The starting design is a 92-residue minibinder that lays two of its helices, the first and the fifth, against a rhodanese domain-containing protein from Cytophagia.

Target sequence: MQKNTFTDISLSEMQQLRSNTDTVVVDVRESWEFEEFNEGGINIPLADIRQKRDLLDPFQTIIVICTNGVRSKVAAMDYCRVPEWADKKILHVKGGIIESV

Starting binder: EEKELIKEFSEDFKKLFRKLYKKNYGKLDDDYEIIEFFVKKILSNEDMYNIPLKELKDKSKEYSKPSPKFDDILERFLKFLEILKDVIKDEQ

Modelled complex:
């Protein structure tokens, strides 16, 4: 079975895609960062993503975001390692909230 | 590519760790500096993705005094590191 990969998208593309009910946005920053400001979605800190994977099972498309794209890239790579998610679309907001358009 | 990811994550985490410690404990004290030194040593090790997580936990206790607040922060660091190690290993 071919290993999954993620695709980089812009913040603008995230906002367009998230209107689909099969799509979820995951912000992998710490909760205090999310409370300060955010672009919506579900907050699952990077350290907790493996414990909370079941929250994302219903979605066909998972968009991962953080402040600058660094933590979310690691999260996207880890989501691509989930065997049960081989058919899910994994999208990464390159540059995150601050450095993306 | 792998070395650049490790570098970017390390710089991002050092900033995050400083803020996380300060938020939880109010100031950057001597314990912070010992823990930060340990964290920097682990993150700069070229073979860190080959070190078993149990060994990293055992080594971390040699660098710090026991406290519940310290243990909480260290546990989060080790969870971050576990994920980073796995994704880097798969890229090998």
């Amino acid at each position: 079975m071919q290993k999954n990969t993620f695709t980089d998208i812009s913040l603008s593309e995230m906002q367009q895609l998230r209107s689909n009910t099969d799509t979820v946005v995951v912000d992998v920053r710490e909760s205090w960062e999310f409370e300060e400001f955010n672009e919506g979605g579900i907050n699952i800190p990077l350290a907790d993503i493996r414990q909370k994977r079941d929250l994302l099972d219903p979605f066909q498309t998972i968009i991962v975001i953080c402040t600058n794209g660094v933590r979310s890239k690691v999260a996207a790579m880890d989501y691509c390692r989930v065997p049960e998610w081989a058919d899910k679309k994994i999208l990464h907001v390159k540059g995150g909230i601050i450095e993306s358009v | 590519e792998e070395k650049e990811l490790i570098k970017e994550f390390s710089e991002d985490f050092k900033k995050l760790f400083r803020k996380l410690y300060k938020k939880n404990y109010g100031k950057l004290d001597d314990d912070y500096e010992i823990i930060e030194f340990f964290v920097k040593k682990i993150l700069s090790n070229e073979d860190m993705y080959n070190i078993p997580l149990k060994e990293l936990k055992d080594k971390s206790k040699e660098y710090s005094k026991p406290s519940p607040k310290f243990d909480d922060i260290l546990e989060r660091f080790l969870k971050f590191l576990e994920i980073l190690k796995d994704v880097i290993k798969d890229e090998q």

Every structure and outcome here is computed rather than measured, so real binding may differ.

Helix 1 runs past the target's M77, V74, V70 and R71 to reach W32. Helix 5 covers the target's hydrophobic L46, A47 and I49, with salt bridges to E30, D48, R50 and R81 around them. Each round makes three mutations in the working design, the best so far. Mutated residues always belong to the binder, and the partners they touch belong to the target.

Round 1 tries L16→E, E82→D and E91→G. L16 rests against E30, W32 and R71, E82 pairs with R50, and E91 touches M77. Think of this set as a downgrade to predicted binding. D82 keeps its salt bridge, but G91 lets go of M77. E16 pairs with R71 while sitting near the target's negative E33, so repulsion may offset the new attraction.

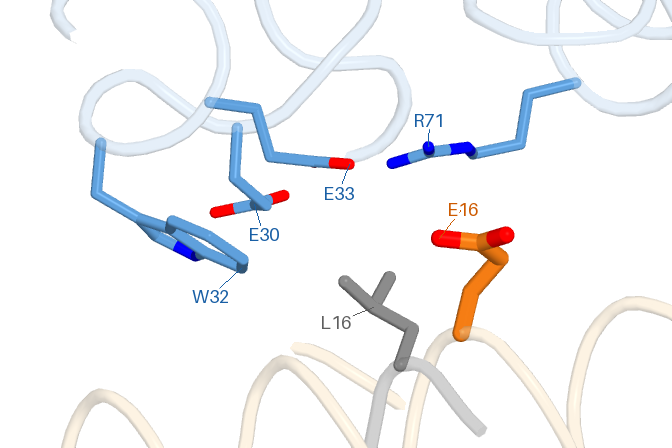
L16→E beside target E30, W32, E33 and R71, with the old side chain gray, the new one orange and the target's residues blue. Only one of the repeated predictions is pictured each time, with dashes for its possible hydrogen bonds; the text counts only contacts that most of the models share.

Round 2 makes K23→R, K79→H and I83→R. K23 touches W32, K79 touches A47, and I83 nestles among L46, I49, R50 and D78. With these mutations, the binder is predicted to hold far less tightly. No reliable pose emerges. A plausible cause is the charged arginine entering a largely hydrophobic site beside the target's positive R50.

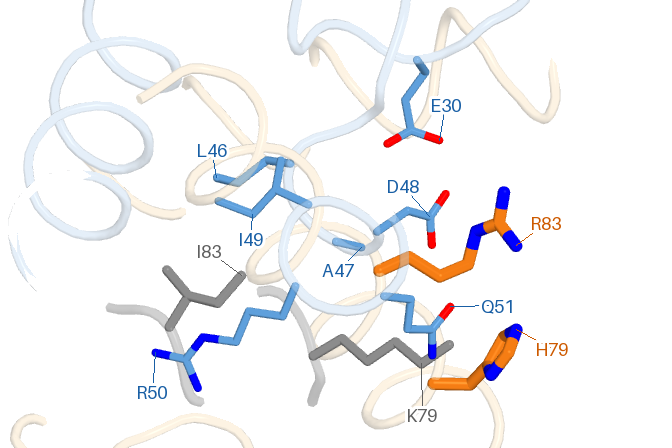
I83→R and K79→H, laid onto the earlier pose, near target L46, A47, I49 and R50.

Round 3 brings L16→V, R76→H and V87→I. L16 meets E30, W32 and R71, R76 bridges to E30 and D48 while touching A47, and V87 lies against M77 and D78. Compared with the working design, the trio produces about equivalent modelled binding. V16 keeps only R71, H76 hydrogen-bonds to E30, and the longer I87 adds V74. Gains and losses may cancel.

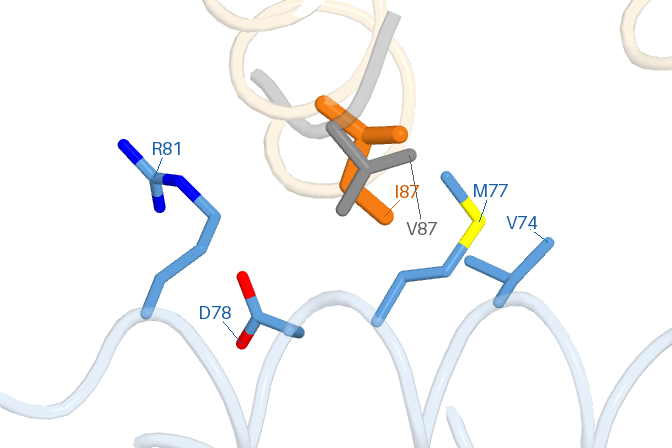
V87→I beside target V74, M77, D78 and R81.

Round 4 tests L5→M, E8→W and F80→E. L5 touches M77, E8 touches V70, and F80 covers L46 and A47. The computed effect on binding is unfavorable. The binder shifts, positions 5 and 8 lose steady contact, and its D12 parts from V70 and R71. E80 puts a charge on a hydrophobic patch near the target's E30, probably a poor match on both counts.

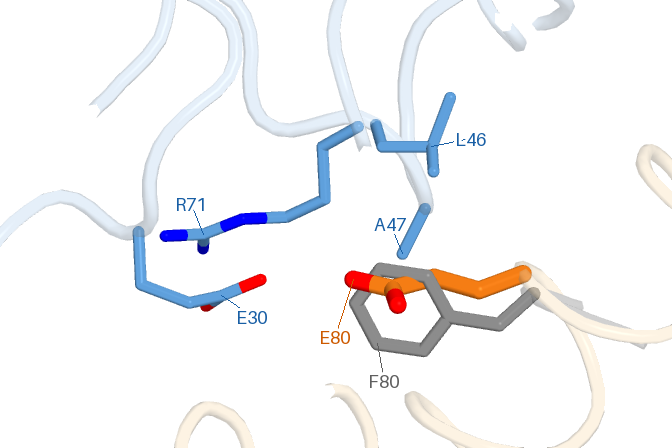
F80→E beside target E30, L46, A47 and R71.

Round 5 combines F9→W, L84→I and D86→N. F9 leans on V74, L84 grazes it, and D86 pairs with R50 and touches R81. Think of these as a step down in expected binding. W9 and I84 both contact V74, but neutral N86 merely rests against R50, and the binder's E82 loses its bridge there too. The lost charge pairing may explain the drop.

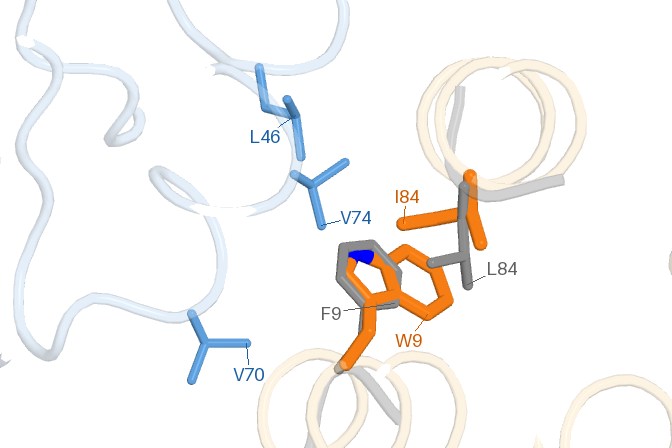
F9→W and L84→I beside target L46, V70 and V74.

Round 6 tries E8→D, K61→I and F80→M. E8 touches V70, K61 has no steady partner, and F80 covers L46 and A47. With this set, the binder is predicted to bind more tightly, and it becomes the working design. D8 and M80 keep the same partners, while I61 still has none. Flexible methionine may fit the patch better than a rigid ring, though the contacts single out no mutation.

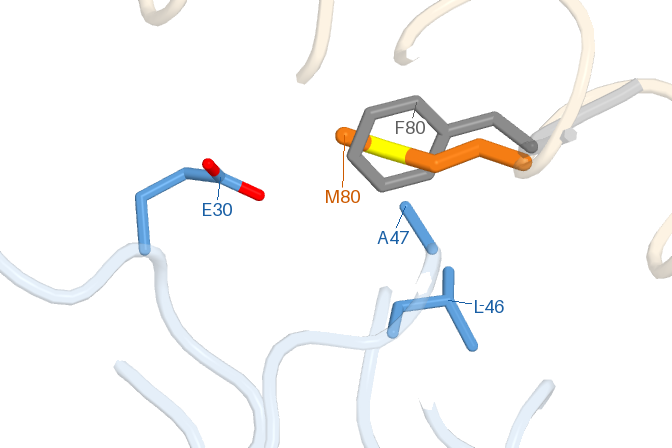
F80→M beside target E30, L46 and A47.

Round 7 makes L16→R, R76→H and I83→W. L16 lies against E30, W32 and R71, R76 pairs with E30 and D48, and I83 sits among L46, I49, R50 and D78. Against the working design, these produce much looser predicted binding. The complex has no dependable arrangement. H76 was tolerated in round 3, so suspicion falls on tryptophan's bulk or the charge at position 16.

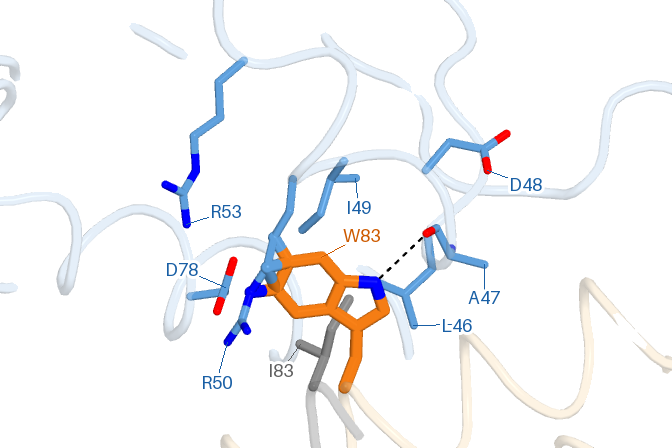
I83→W among target L46, I49, R50 and D78.

Round 8 introduces D86→P, V87→I and D90→E. D86 pairs with R50, V87 touches M77 and D78, and D90 pairs with R81. The expected effect on binding is unfavorable. I87 trades D78 for V74, and E90 bridges to both K3 and R81. P86 gives up the R50 salt bridge and, lacking a backbone hydrogen-bond donor, may also distort helix 5.

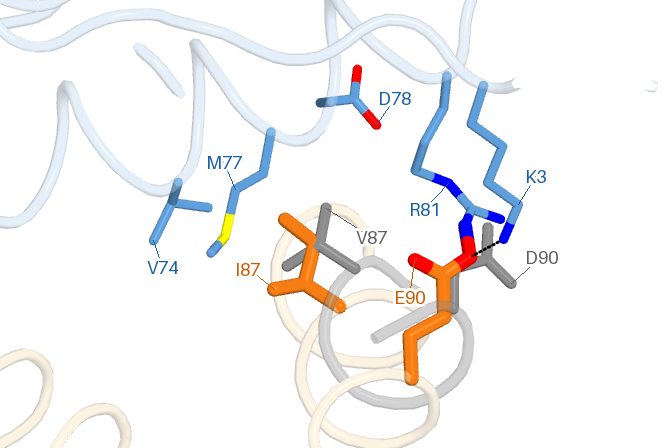
V87→I and D90→E beside target K3, V74, M77, D78 and R81.

Round 9 tests D12→E, K19→M and K23→L. D12 hydrogen-bonds to N68, touches V70 and pairs with R71, while both lysines lie against W32. Think of this as a predicted downgrade to binding. All those contacts survive, and the binder's F9 even settles against L46 and V74, so the contacts do not explain the loss.

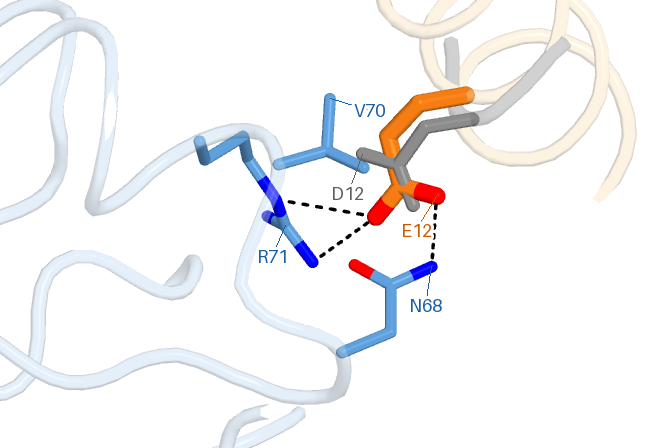
D12→E beside target N68, V70 and R71.

Round 10 brings D8→Y, F9→L and D90→E. D8 touches V70, F9 skims L46 and V70, and D90 pairs with R81. With these, the modelled binder holds far less tightly. Y8 and L9 both meet V70 and E90 keeps its bridge, while the binder's L16 slips off E30. Such modest changes leave the size of the drop unexplained.

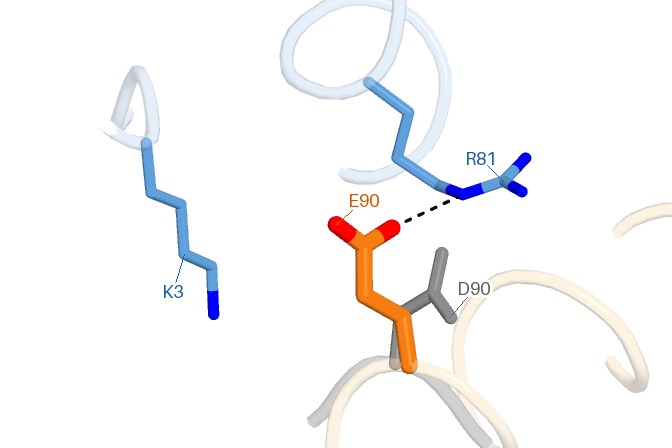
D90→E beside target K3 and R81.

Round 11 combines L20→Y, I51→L and V87→I. L20 touches W32, I51 sits in a loop without a steady partner, and V87 meets M77 and D78. Compared with the working design, this produces far tighter predicted binding, and all three mutations carry forward. Y20 stays on W32, I87 adds V74, L51 remains unengaged, and the binder's K19 gains a salt bridge to E36. Aromatic packing and fuller hydrophobic contact may both help, though I87 also appeared in rounds 3 and 8 without an overall gain.

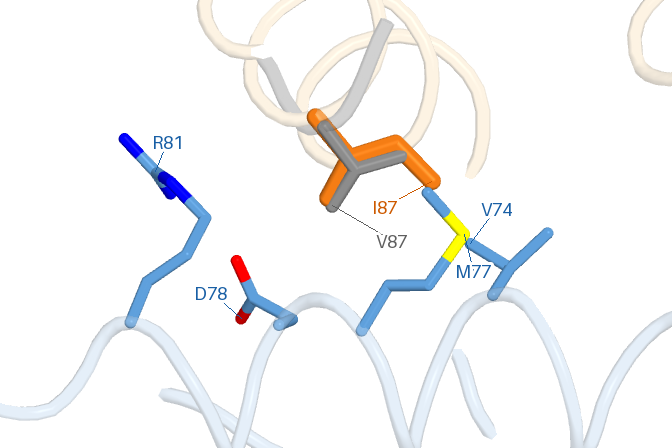
V87→I beside target V74, M77, D78 and R81.

Round 12 tries Y25→F, D31→E and L53→F, in helices 1, 2 and 4, where none of the old residues steadily touches the target. The computed effect on binding is strongly unfavorable. The replacements find no partners either, and the interface changes little. The cost may lie in how the binder's own helices pack.

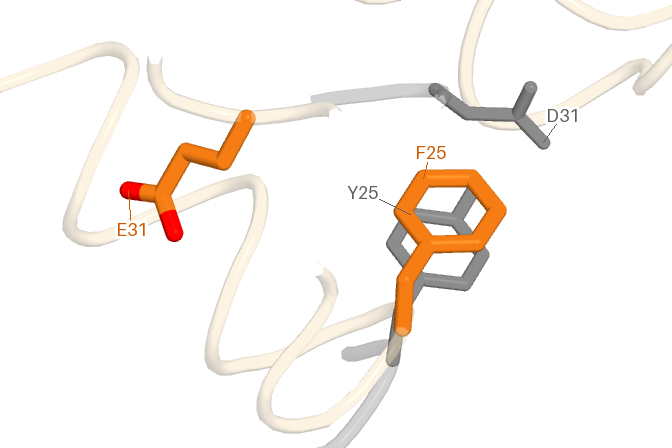
Y25→F and D31→E, with no target residue close enough to draw.

Round 13 makes D8→N, L16→H and E91→P. D8 touches V70, L16 meets E30, W32, E33 and R71, and E91 touches M77. Think of the set as neutral for predicted binding, leaving the working design unchanged. N8 keeps V70, H16 keeps only R71, and P91 loses M77. Proline probably disturbs little this close to the chain's end.

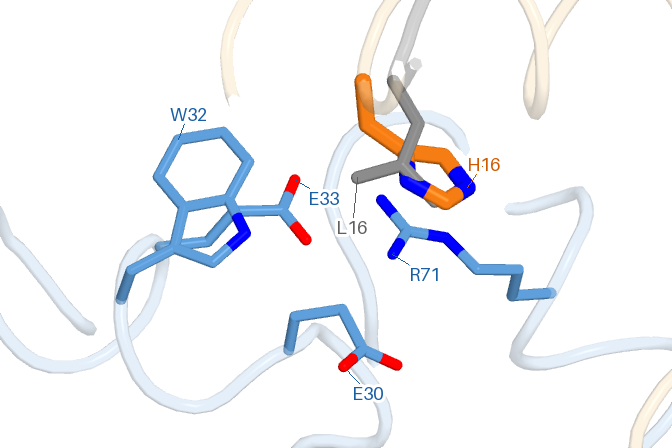
L16→H beside target E30, W32, E33 and R71.

Round 14 tests D8→E, K19→L and I87→K. D8 touches V70, K19 lies on W32 and pairs with E36, and I87 covers V74, M77 and D78. With these mutations, the binder is expected to bind far less tightly. E8 retains V70 and L19 retains W32, but the E36 bridge is gone and K87 reaches only M77. Both losses plausibly contribute.

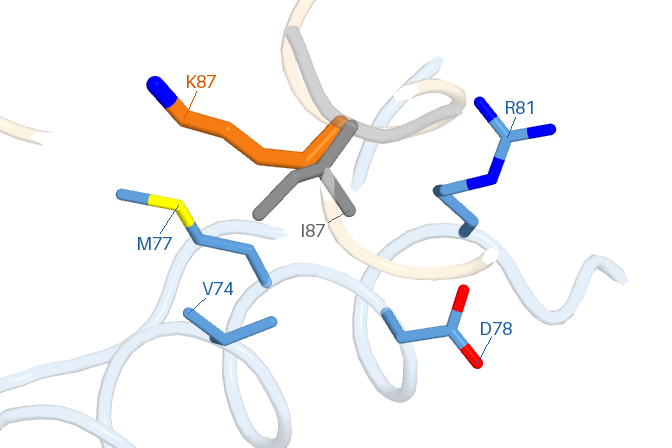
I87→K beside target V74, M77, D78 and R81.

Round 15 introduces Y20→F, K79→P and D90→E, where the old residues contact W32, A47 and R81, respectively. Relative to the working design, they produce much looser computed binding. P79 and E90 keep their partners, but F20 only brushes W32, and the binder's K19 loses E36. Tyrosine's hydroxyl may help organize that corner, and proline may strain helix 5.

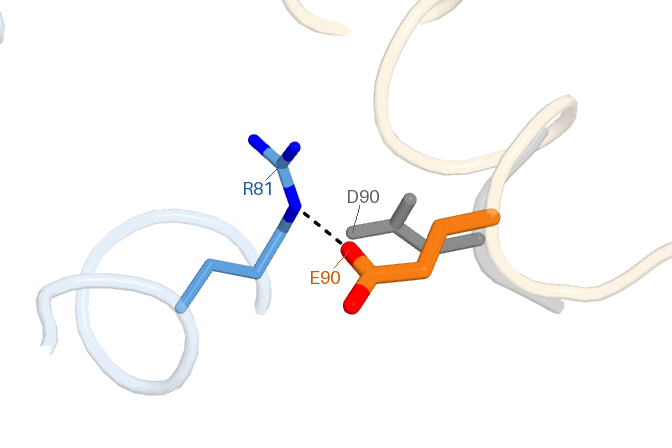
D90→E beside target R81.

Round 16 brings F9→Y, K19→E and L84→A. F9 skims L46 and V70, K19 engages W32 and E36, and L84 grazes V74. The predicted effect on binding is strongly unfavorable. Y9 settles against L46 and V74, while A84 loses contact. E19 still touches W32 but cannot pair with the similarly charged E36, a likely part of the cost.

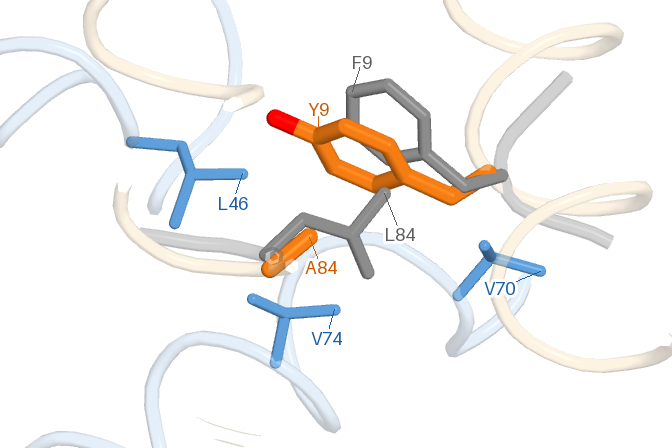
F9→Y and L84→A beside target L46, V70 and V74.

The best design overall comes from round 11. It carries E8→D, L20→Y, I51→L, K61→I, F80→M and V87→I, and its predicted binding is far better than the starting design's.

Final binder: EEKELIKDFSEDFKKLFRKYYKKNYGKLDDDYEIIEFFVKKILSNEDMYNLPLKELKDKSIEYSKPSPKFDDILERFLKMLEILKDIIKDEQ

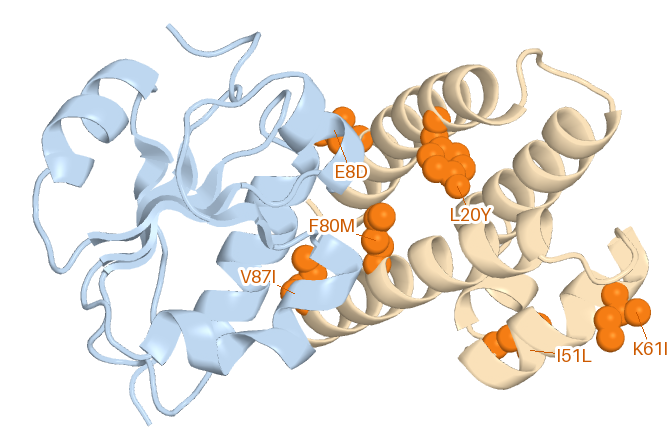
The final complex, with the target pale blue, the binder pale orange and the side chains that differ from the start as orange spheres.

For this target, the predictions favor a hydrophobic core along binder helix 5: M80 on L46 and A47, I83 among L46, I49 and V74, and I87 across V74 and M77. On helix 1, they favor tyrosine at position 20 against the target's W32, flanked by lysines at 19 and 23, with an uncharged residue at 16. Around these patches they favor complementary charges, pairing binder D12 with R71, K19 with E36, D86 with R50 and D90 with R81. The binder's R76 pairs with E30 and D48, though it seems more replaceable.

Because mutations always came in groups, the things to avoid are inferences. The predictions lean against charges at binder positions 16, 80, 83 and 87, great bulk at 83, proline at 79 or 86, and giving up the bridges to the target's E36 or R50. Glutamate at 90 appears only in losing sets despite keeping its salt bridge, and even conservative-looking mutations away from the interface can carry a large predicted cost.